The target was a DUF721 domain-containing protein from Desulfobacterales, possibly a single domain of the full protein. Its site was almost entirely helical, with one loop glycine.

Target sequence: MDHIKSIVQDVLKKYSAANKSDIFEICNIWESVVGKTIAQDSRPWKLKGNALEVRVSNASWTQQLTFLKADIIQKLNDRIGEKSIENIRFSVGHIPESS

Starting nanobody (VHH): QVQLVESGGGLVQAGGSLRLSCAVSGRISSINVVGWFRQAPGKEREFVAGITWTGGSTYVADSAKGRFTISRDNAKNSVYLQMDSLKPEDTALYYCAASLDLLQLLQPRPEGYDYWGQGTQVTVSS

Predicted starting complex, target first:
Amino acid sequence: MDHIKSIVQDVLKKYSAANKSDIFEICNIWESVVGKTIAQDSRPWKLKGNALEVRVSNASWTQQLTFLKADIIQKLNDRIGEKSIENIRFSVGHIPESS
Amino acid sequence: QVQLVESGGGLVQAGGSLRLSCAVSGRISSINVVGWFRQAPGKEREFVAGITWTGGSTYVADSAKGRFTISRDNAKNSVYLQMDSLKPEDTALYYCAASLDLLQLLQPRPEGYDYWGQGTQVTVSS
Repeated sequence: MDHIKSIVQDVLKKYSAANKSDIFEICNIWESVVGKTIAQDSRPWKLKGNALEVRVSNASWTQQLTFLKADIIQKLNDRIGEKSIENIRFSVGHIPESS
Repeated sequence: QVQLVESGGGLVQAGGSLRLSCAVSGRISSINVVGWFRQAPGKEREFVAGITWTGGSTYVADSAKGRFTISRDNAKNSVYLQMDSLKPEDTALYYCAASLDLLQLLQPRPEGYDYWGQGTQVTVSS
């Protein structure tokens, strides 16, 4: 039975790596996707179905990031390895300091 | 590292056209924006046009709008600047630059671009 368990676990790991996305993984790659400047004033905080919710520090970020939305979605999905994100919604709010 | 090599500059009469090319190589997965800057003698380096590496968005400076078009060839990892209706005022050393910061498409500053080519001269005679 140990061989079967190992094979099943290997298959599940591959599916998880190829098909899984969650908010923690998106947060980990966020800066590499948008760059340091945007990441200092924005943070993904919730994945609701296929829509990513991103908090920004002020309304001017909403306008600029909405212009770049399609590019951000494409780069996120490329890094995730699947088309799991179809939209981004921005809201103004407190950006937690790094900790 | 990212390397940028410009080509396509030269001498052209006013009203003419040139196509500049920028070949991008190295660790290209980290790039967010490729832009063209230019510097005329005695002037500061100014942004001309930019394109996201995904190719989804472009931004062209007001001085070039309607005359210059930026595009990307994904298969060749190249970015092109098509310059039409050239004027003597367009005479400058043209630089290709790449930024890791996506904001540099919309708020471009030379300091926000991480990698630079050596430049290609464009001279527009009257």

Numbering runs sequentially along each chain, not by an antibody scheme. The site comprised target residues S32 to I38, together with W61, Q64, F67, L68, A70, D71, I72, Q74 and K75. Nothing here was measured: the structures were predicted, and every effect reflects a model's assessment of the interface.

## Mutant 1: I28T

I28T, in CDR1, was predicted to be neutral. Neither isoleucine nor threonine made steady contact with the target, which probably explained the indifference. The starting design remained the current lead.

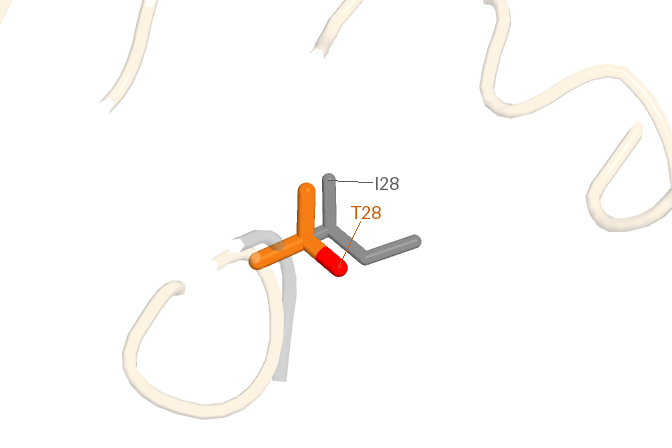
I28T, with the old side chain gray and the new one orange; target residues, blue in these close-ups, are too distant to appear. Here and below, any dashes link polar atoms that lie close in one sampled model; the text counts only contacts that most of the models share.

## Mutant 2: T54I

The calculation tolerated T54I in CDR2, and the lead was unchanged. Threonine had hydrogen-bonded to target D71 and rested against Q74. Isoleucine, similarly branched but lacking a hydroxyl, kept only the Q74 contact, so this hydrogen bond appeared dispensable.

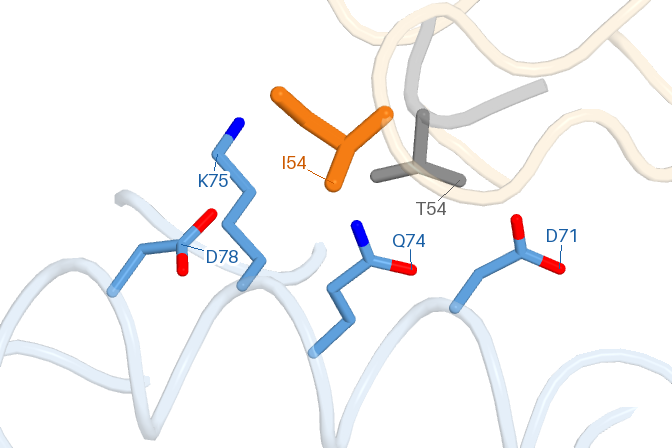
T54I beside target D71, Q74, K75 and D78.

## Mutant 3: L106N

L106N, in CDR3, came out behind in the prediction. Leucine had lain across target Q64, F67 and L68. Asparagine hydrogen-bonded to Q64 and still met F67, while binder L105 took up contact with L68. A polar amide was apparently a poor exchange for leucine on this largely hydrophobic patch.

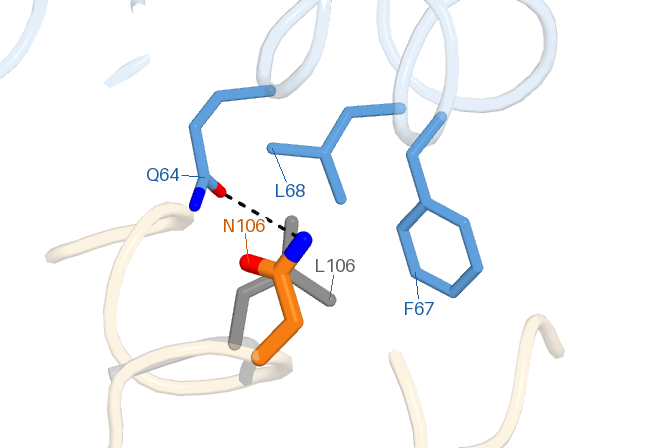
L106N with target Q64, F67 and L68.

## Mutant 4: S57G

The calculation disfavored S57G. This CDR2 serine had hydrogen-bonded to target D71, which glycine only grazed. The lost bond, or the added backbone flexibility, may have been responsible.

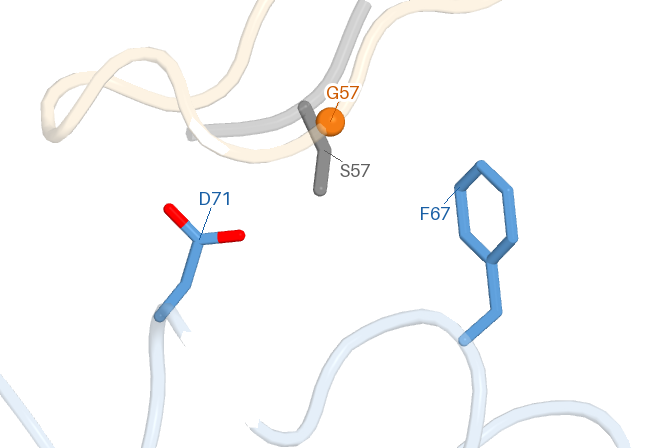
S57G near target F67 and D71.

## Mutant 5: D101H

D101H, in CDR3, was predicted to be damaging. Aspartate had hydrogen-bonded to target T37, whereas histidine found no steady partner. Binder N32 and L102 also lost their bonds to the backbone of target V33 and V34, respectively, and binder T54 left Q74. The small carboxylate seemed to help position the surrounding interface.

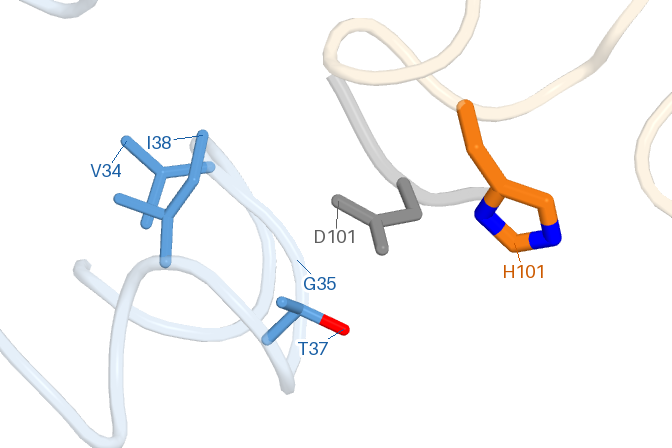
D101H alongside target V34, G35, T37 and I38.

## Mutant 6: Q107P

Q107P fell far behind in the prediction. The CDR3 glutamine had hydrogen-bonded to target Q64, but the mutant could not be placed reliably on the target. Proline removes the side-chain amide and also constrains the backbone, and either effect might have mattered.

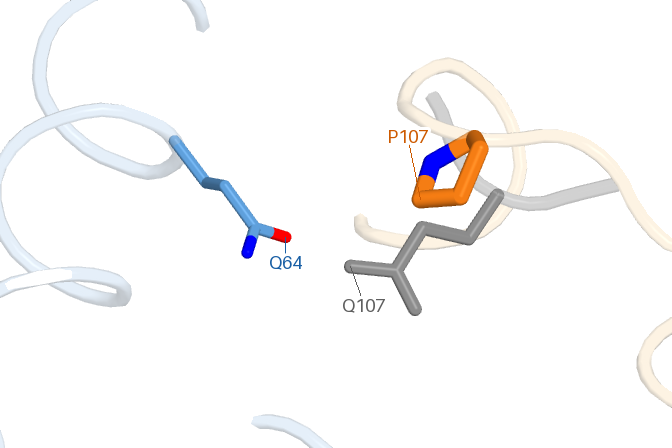
Q107P and target Q64.

## Mutant 7: G56I

G56I, in CDR2, was strongly favored by the calculation and became the current lead. Glycine had offered only a backbone hydrogen bond to target D71. Isoleucine instead nestled against A70, D71 and Q74, probably covering helix surface that glycine had left bare. Even polar residues have side-chain carbons against which a hydrophobic group can settle.

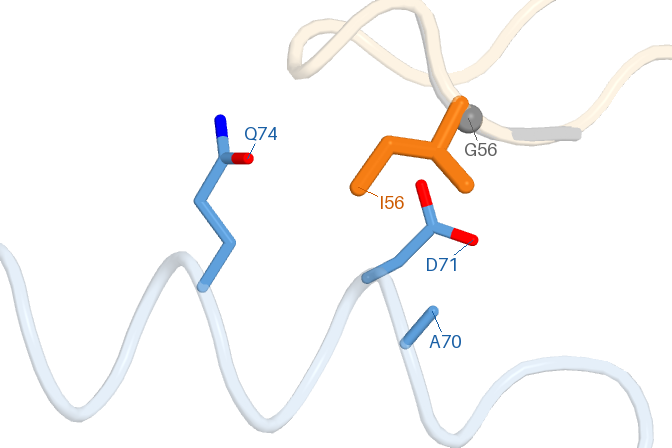
G56I against target A70, D71 and Q74.

## Mutant 8: T54E

T54E came out level with the lead, which retained G56I alone. Threonine had hydrogen-bonded to target D71 and touched Q74 and K75. Glutamate touched the same residues but bonded to Q74. Binder I56 and S57 gained backbone bonds to D71, and binder L102 reached I38. Repulsion from nearby target D78 may have offset these gains.

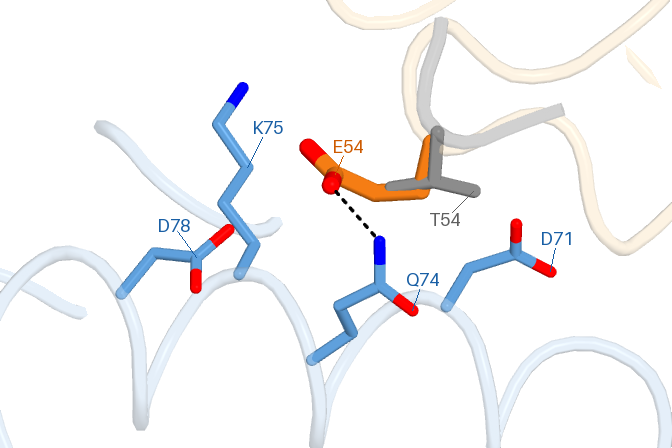
T54E among target D71, Q74, K75 and D78.

## Mutant 9: L102W

L102W, in CDR3, was disfavored by the calculation. Leucine had sat among target V34, L68 and I72, with a backbone-to-backbone hydrogen bond to V34. Tryptophan bonded to the V33 backbone and spread to I38, D71 and K75, but lost I72 and the V34 bond.

Nearby, binder N32 and D101 lost their bonds to V33 and T37, and binder L106 left L68. New contacts from binder T54 and L103 did not compensate, suggesting that the large ring crowded its neighbors.

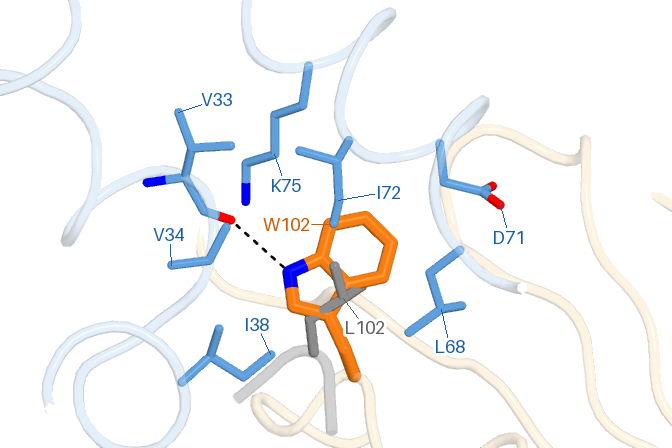
L102W surrounded by target V33, V34, I38, L68, D71, I72 and K75.

## Mutant 10: L105R

The prediction put L105R behind the lead. This CDR3 leucine had only brushed target F67 and L68, and arginine made firmer contact with L68. The contacts did not explain the decline, although a charge beside a hydrophobic patch may have been costly.

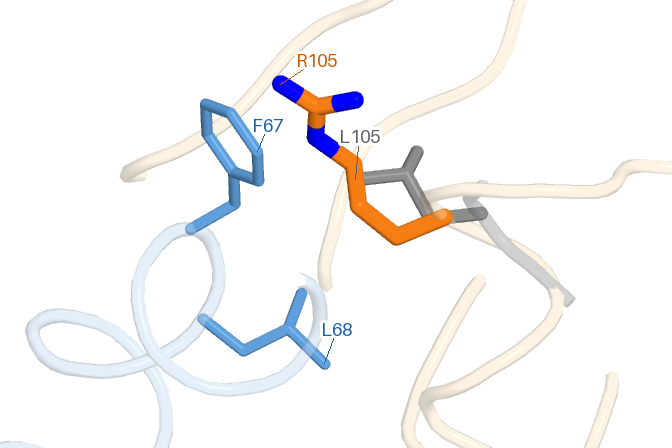
L105R near target F67 and L68.

## Mutant 11: L103I

L103I, in CDR3, was predicted to be advantageous and joined G56I in the current lead. Isoleucine kept leucine's contacts with target T37, I38 and W61 and reached Q64, while binder D101 settled against G35. Branching closer to the backbone perhaps improved the fit without changing size or hydrophobicity.

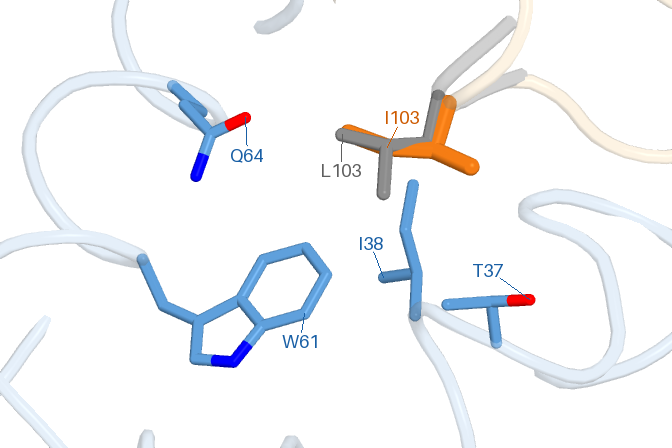
L103I with target T37, I38, W61 and Q64.

## Mutant 12: T52H

T52H, in CDR2, came out behind in the calculation. Histidine still touched target D71 but lacked threonine's hydrogen bond to it. Binder T54 lost its D71 bond and Q74 contact, and binder I56 left A70. The ring seemed to displace the loop, a cost not recovered by new bonds involving backbone atoms at binder positions 32, 56 and 57.

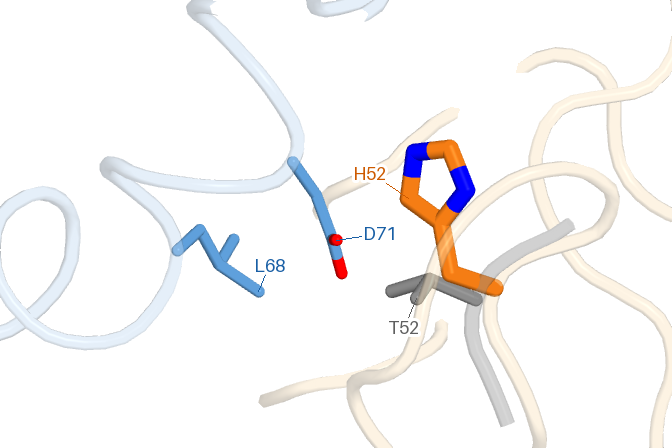
T52H beside target L68 and D71.

## Mutant 13: L100V

L100V made no appreciable difference to the prediction and was not kept. Both side chains at this CDR3 position merely skimmed target G35, so shortening leucine probably sacrificed little.

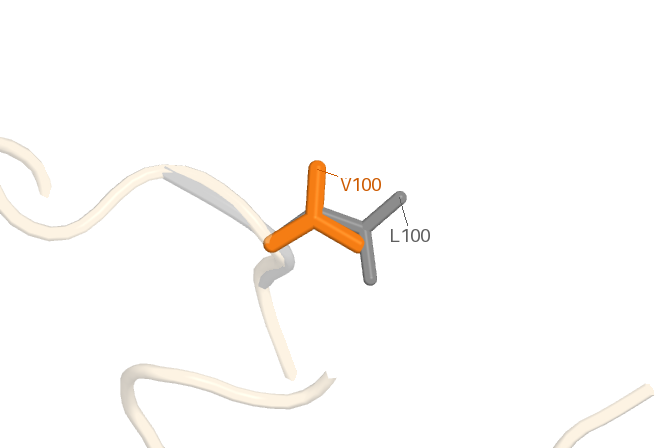
L100V, with no target residue close enough to be drawn.

## Mutant 14: N32L

The calculation favored N32L in CDR1, making G56I+L103I+N32L the current lead. Asparagine had hydrogen-bonded to target K75 and the V33 backbone. Leucine instead lay against V33 and V34, while the backbone of binder S29 bonded to K75. Covering the valines was apparently worth more than the amide's bonds.

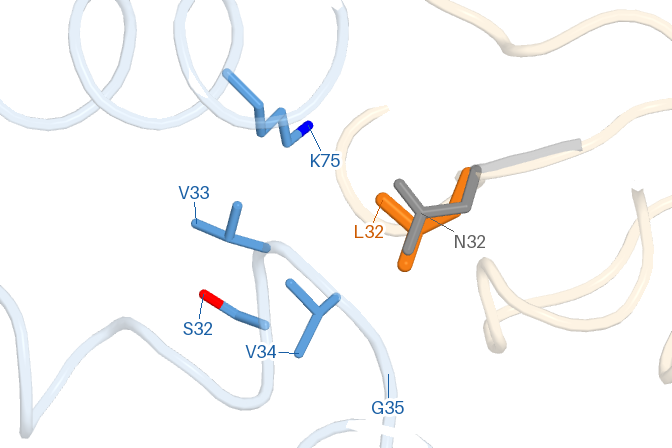
N32L with target S32, V33, V34, G35 and K75.

## Mutant 15: L32F

L32F was predicted to be tolerated, without displacing the lead. Phenylalanine extended leucine's contact with target V33 and V34 to target S32 and G35. However, binder S29 lost its K75 bond, D101 its G35 contact and L102 its V34 bond, so gains and losses may have canceled.

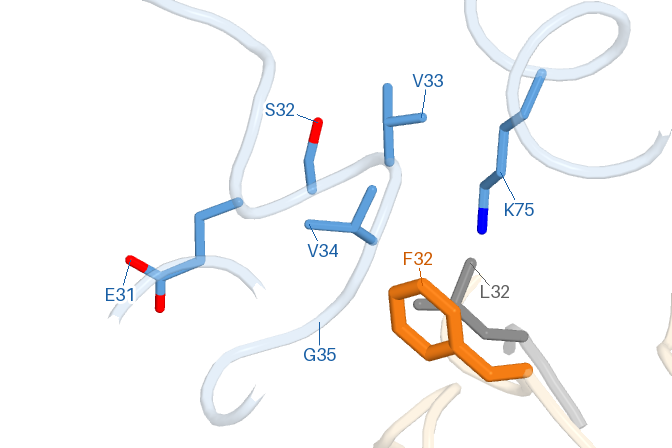
L32F along target E31 to G35, with K75 nearby.

## Mutant 16: D101L

D101L was predicted to be severely damaging. In the lead, aspartate touched target G35 and T37 and hydrogen-bonded to both the backbone and side chain of T37. Leucine, similar in shape but nonpolar, kept only the G35 contact. As with histidine, the decline pointed to a need for the carboxylate's bonding to T37.

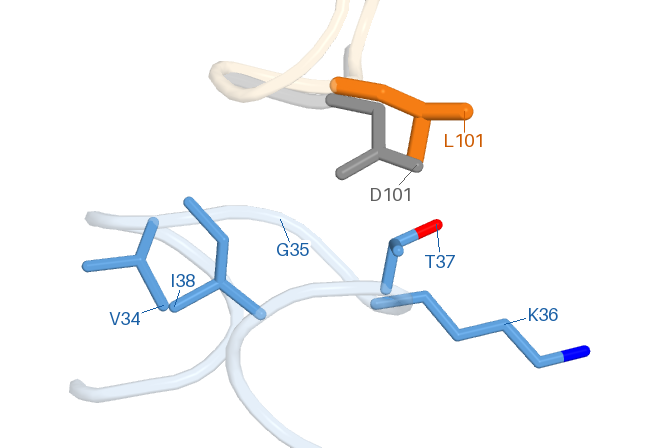
D101L facing target V34, G35, K36, T37 and I38.

## Mutant 17: L32M

The prediction rated L32M on a par with the lead, so leucine stayed. Methionine added target S32 and G35 to the V33 and V34 contacts. Binder T54 reached K75, but binder S29 lost its bond there. Hydrophobic character seemed to matter more here than exact shape.

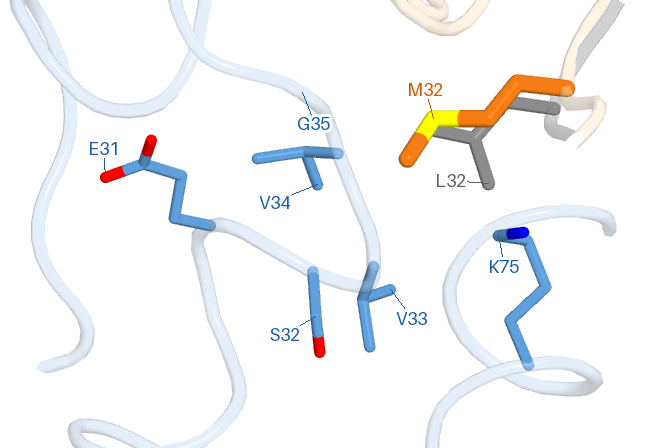
L32M along target E31 to G35, with K75 nearby.

## Mutant 18: S57R

S57R was neither favored nor disfavored by the calculation and was not adopted. Arginine gave up serine's hydrogen bond to target D71, but bonded to the F67 backbone and lay against F67 and D71. Unlike glycine, it apparently replaced what it had removed.

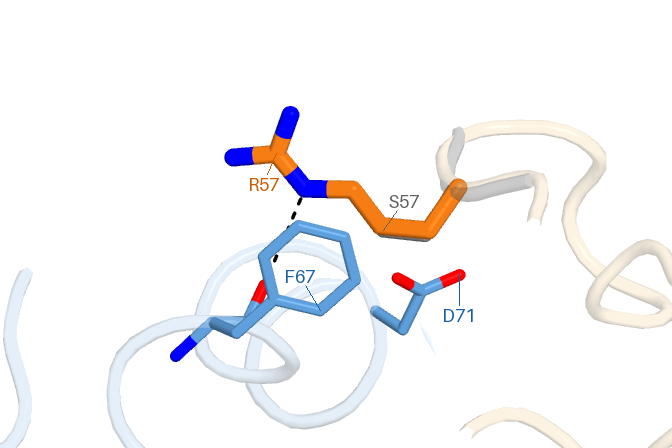
S57R with target F67 and D71.

## Mutant 19: I56W

I56W came out even in the prediction, and isoleucine was retained. Tryptophan covered the same target residues, A70, D71 and Q74, adding a hydrogen bond to Q74 and another from its backbone to D71. Covering this surface seemed to be what counted, with no evident reward for extra bulk or bonds.

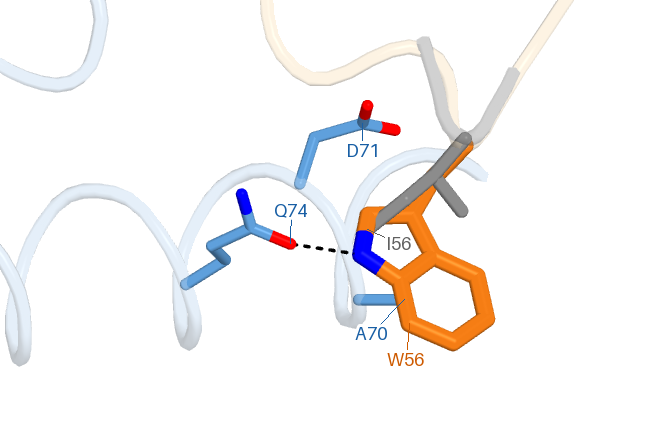
I56W against target A70, D71 and Q74.

## The design and its target

The best design, N32L+G56I+L103I, came out far ahead of the start, with a confidently predicted interface. G56I had provided the largest step.

Final sequence: QVQLVESGGGLVQAGGSLRLSCAVSGRISSILVVGWFRQAPGKEREFVAGITWTGISTYVADSAKGRFTISRDNAKNSVYLQMDSLKPEDTALYYCAASLDLIQLLQPRPEGYDYWGQGTQVTVSS

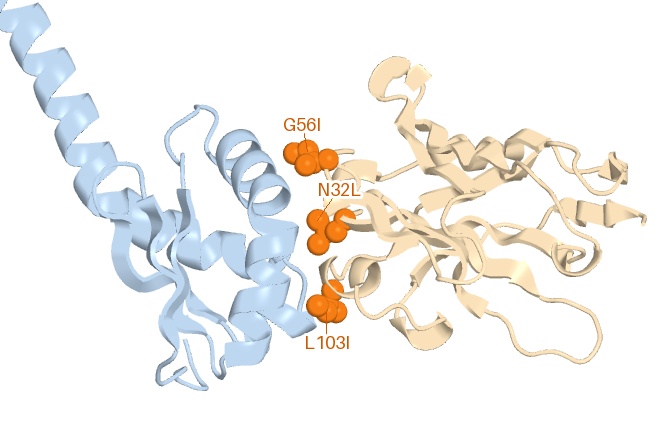
The final complex, with the target pale blue, the binder pale orange and the substituted side chains as orange spheres.

The predictions favored a hydrophobic CDR3 core: binder L102 among target V34, I38, L68 and I72, binder I103 against T37, I38 and W61, and binder L106 across Q64, F67 and L68. They also favored substantial hydrophobic side chains on either side: isoleucine or tryptophan at binder 56, covering target A70, D71 and Q74, and leucine, phenylalanine or methionine at binder 32, covering target V33 and V34.

The polar residues worth preserving in the calculations were binder D101 at target T37, binder T52 at D71 and, less certainly because only proline was tried, binder Q107 at Q64. Binder 57 accepted serine or arginine, while positions 28, 54 and 100 tolerated the substitutions tested.

The predictions argued most strongly against leucine at binder 101 and proline at 107. They also disfavored histidine at binder 52 or 101, glycine at 57, tryptophan at 102, arginine at 105 and asparagine at 106. Overall, they favored covering bare target surface with side chains that left the neighboring interactions largely intact.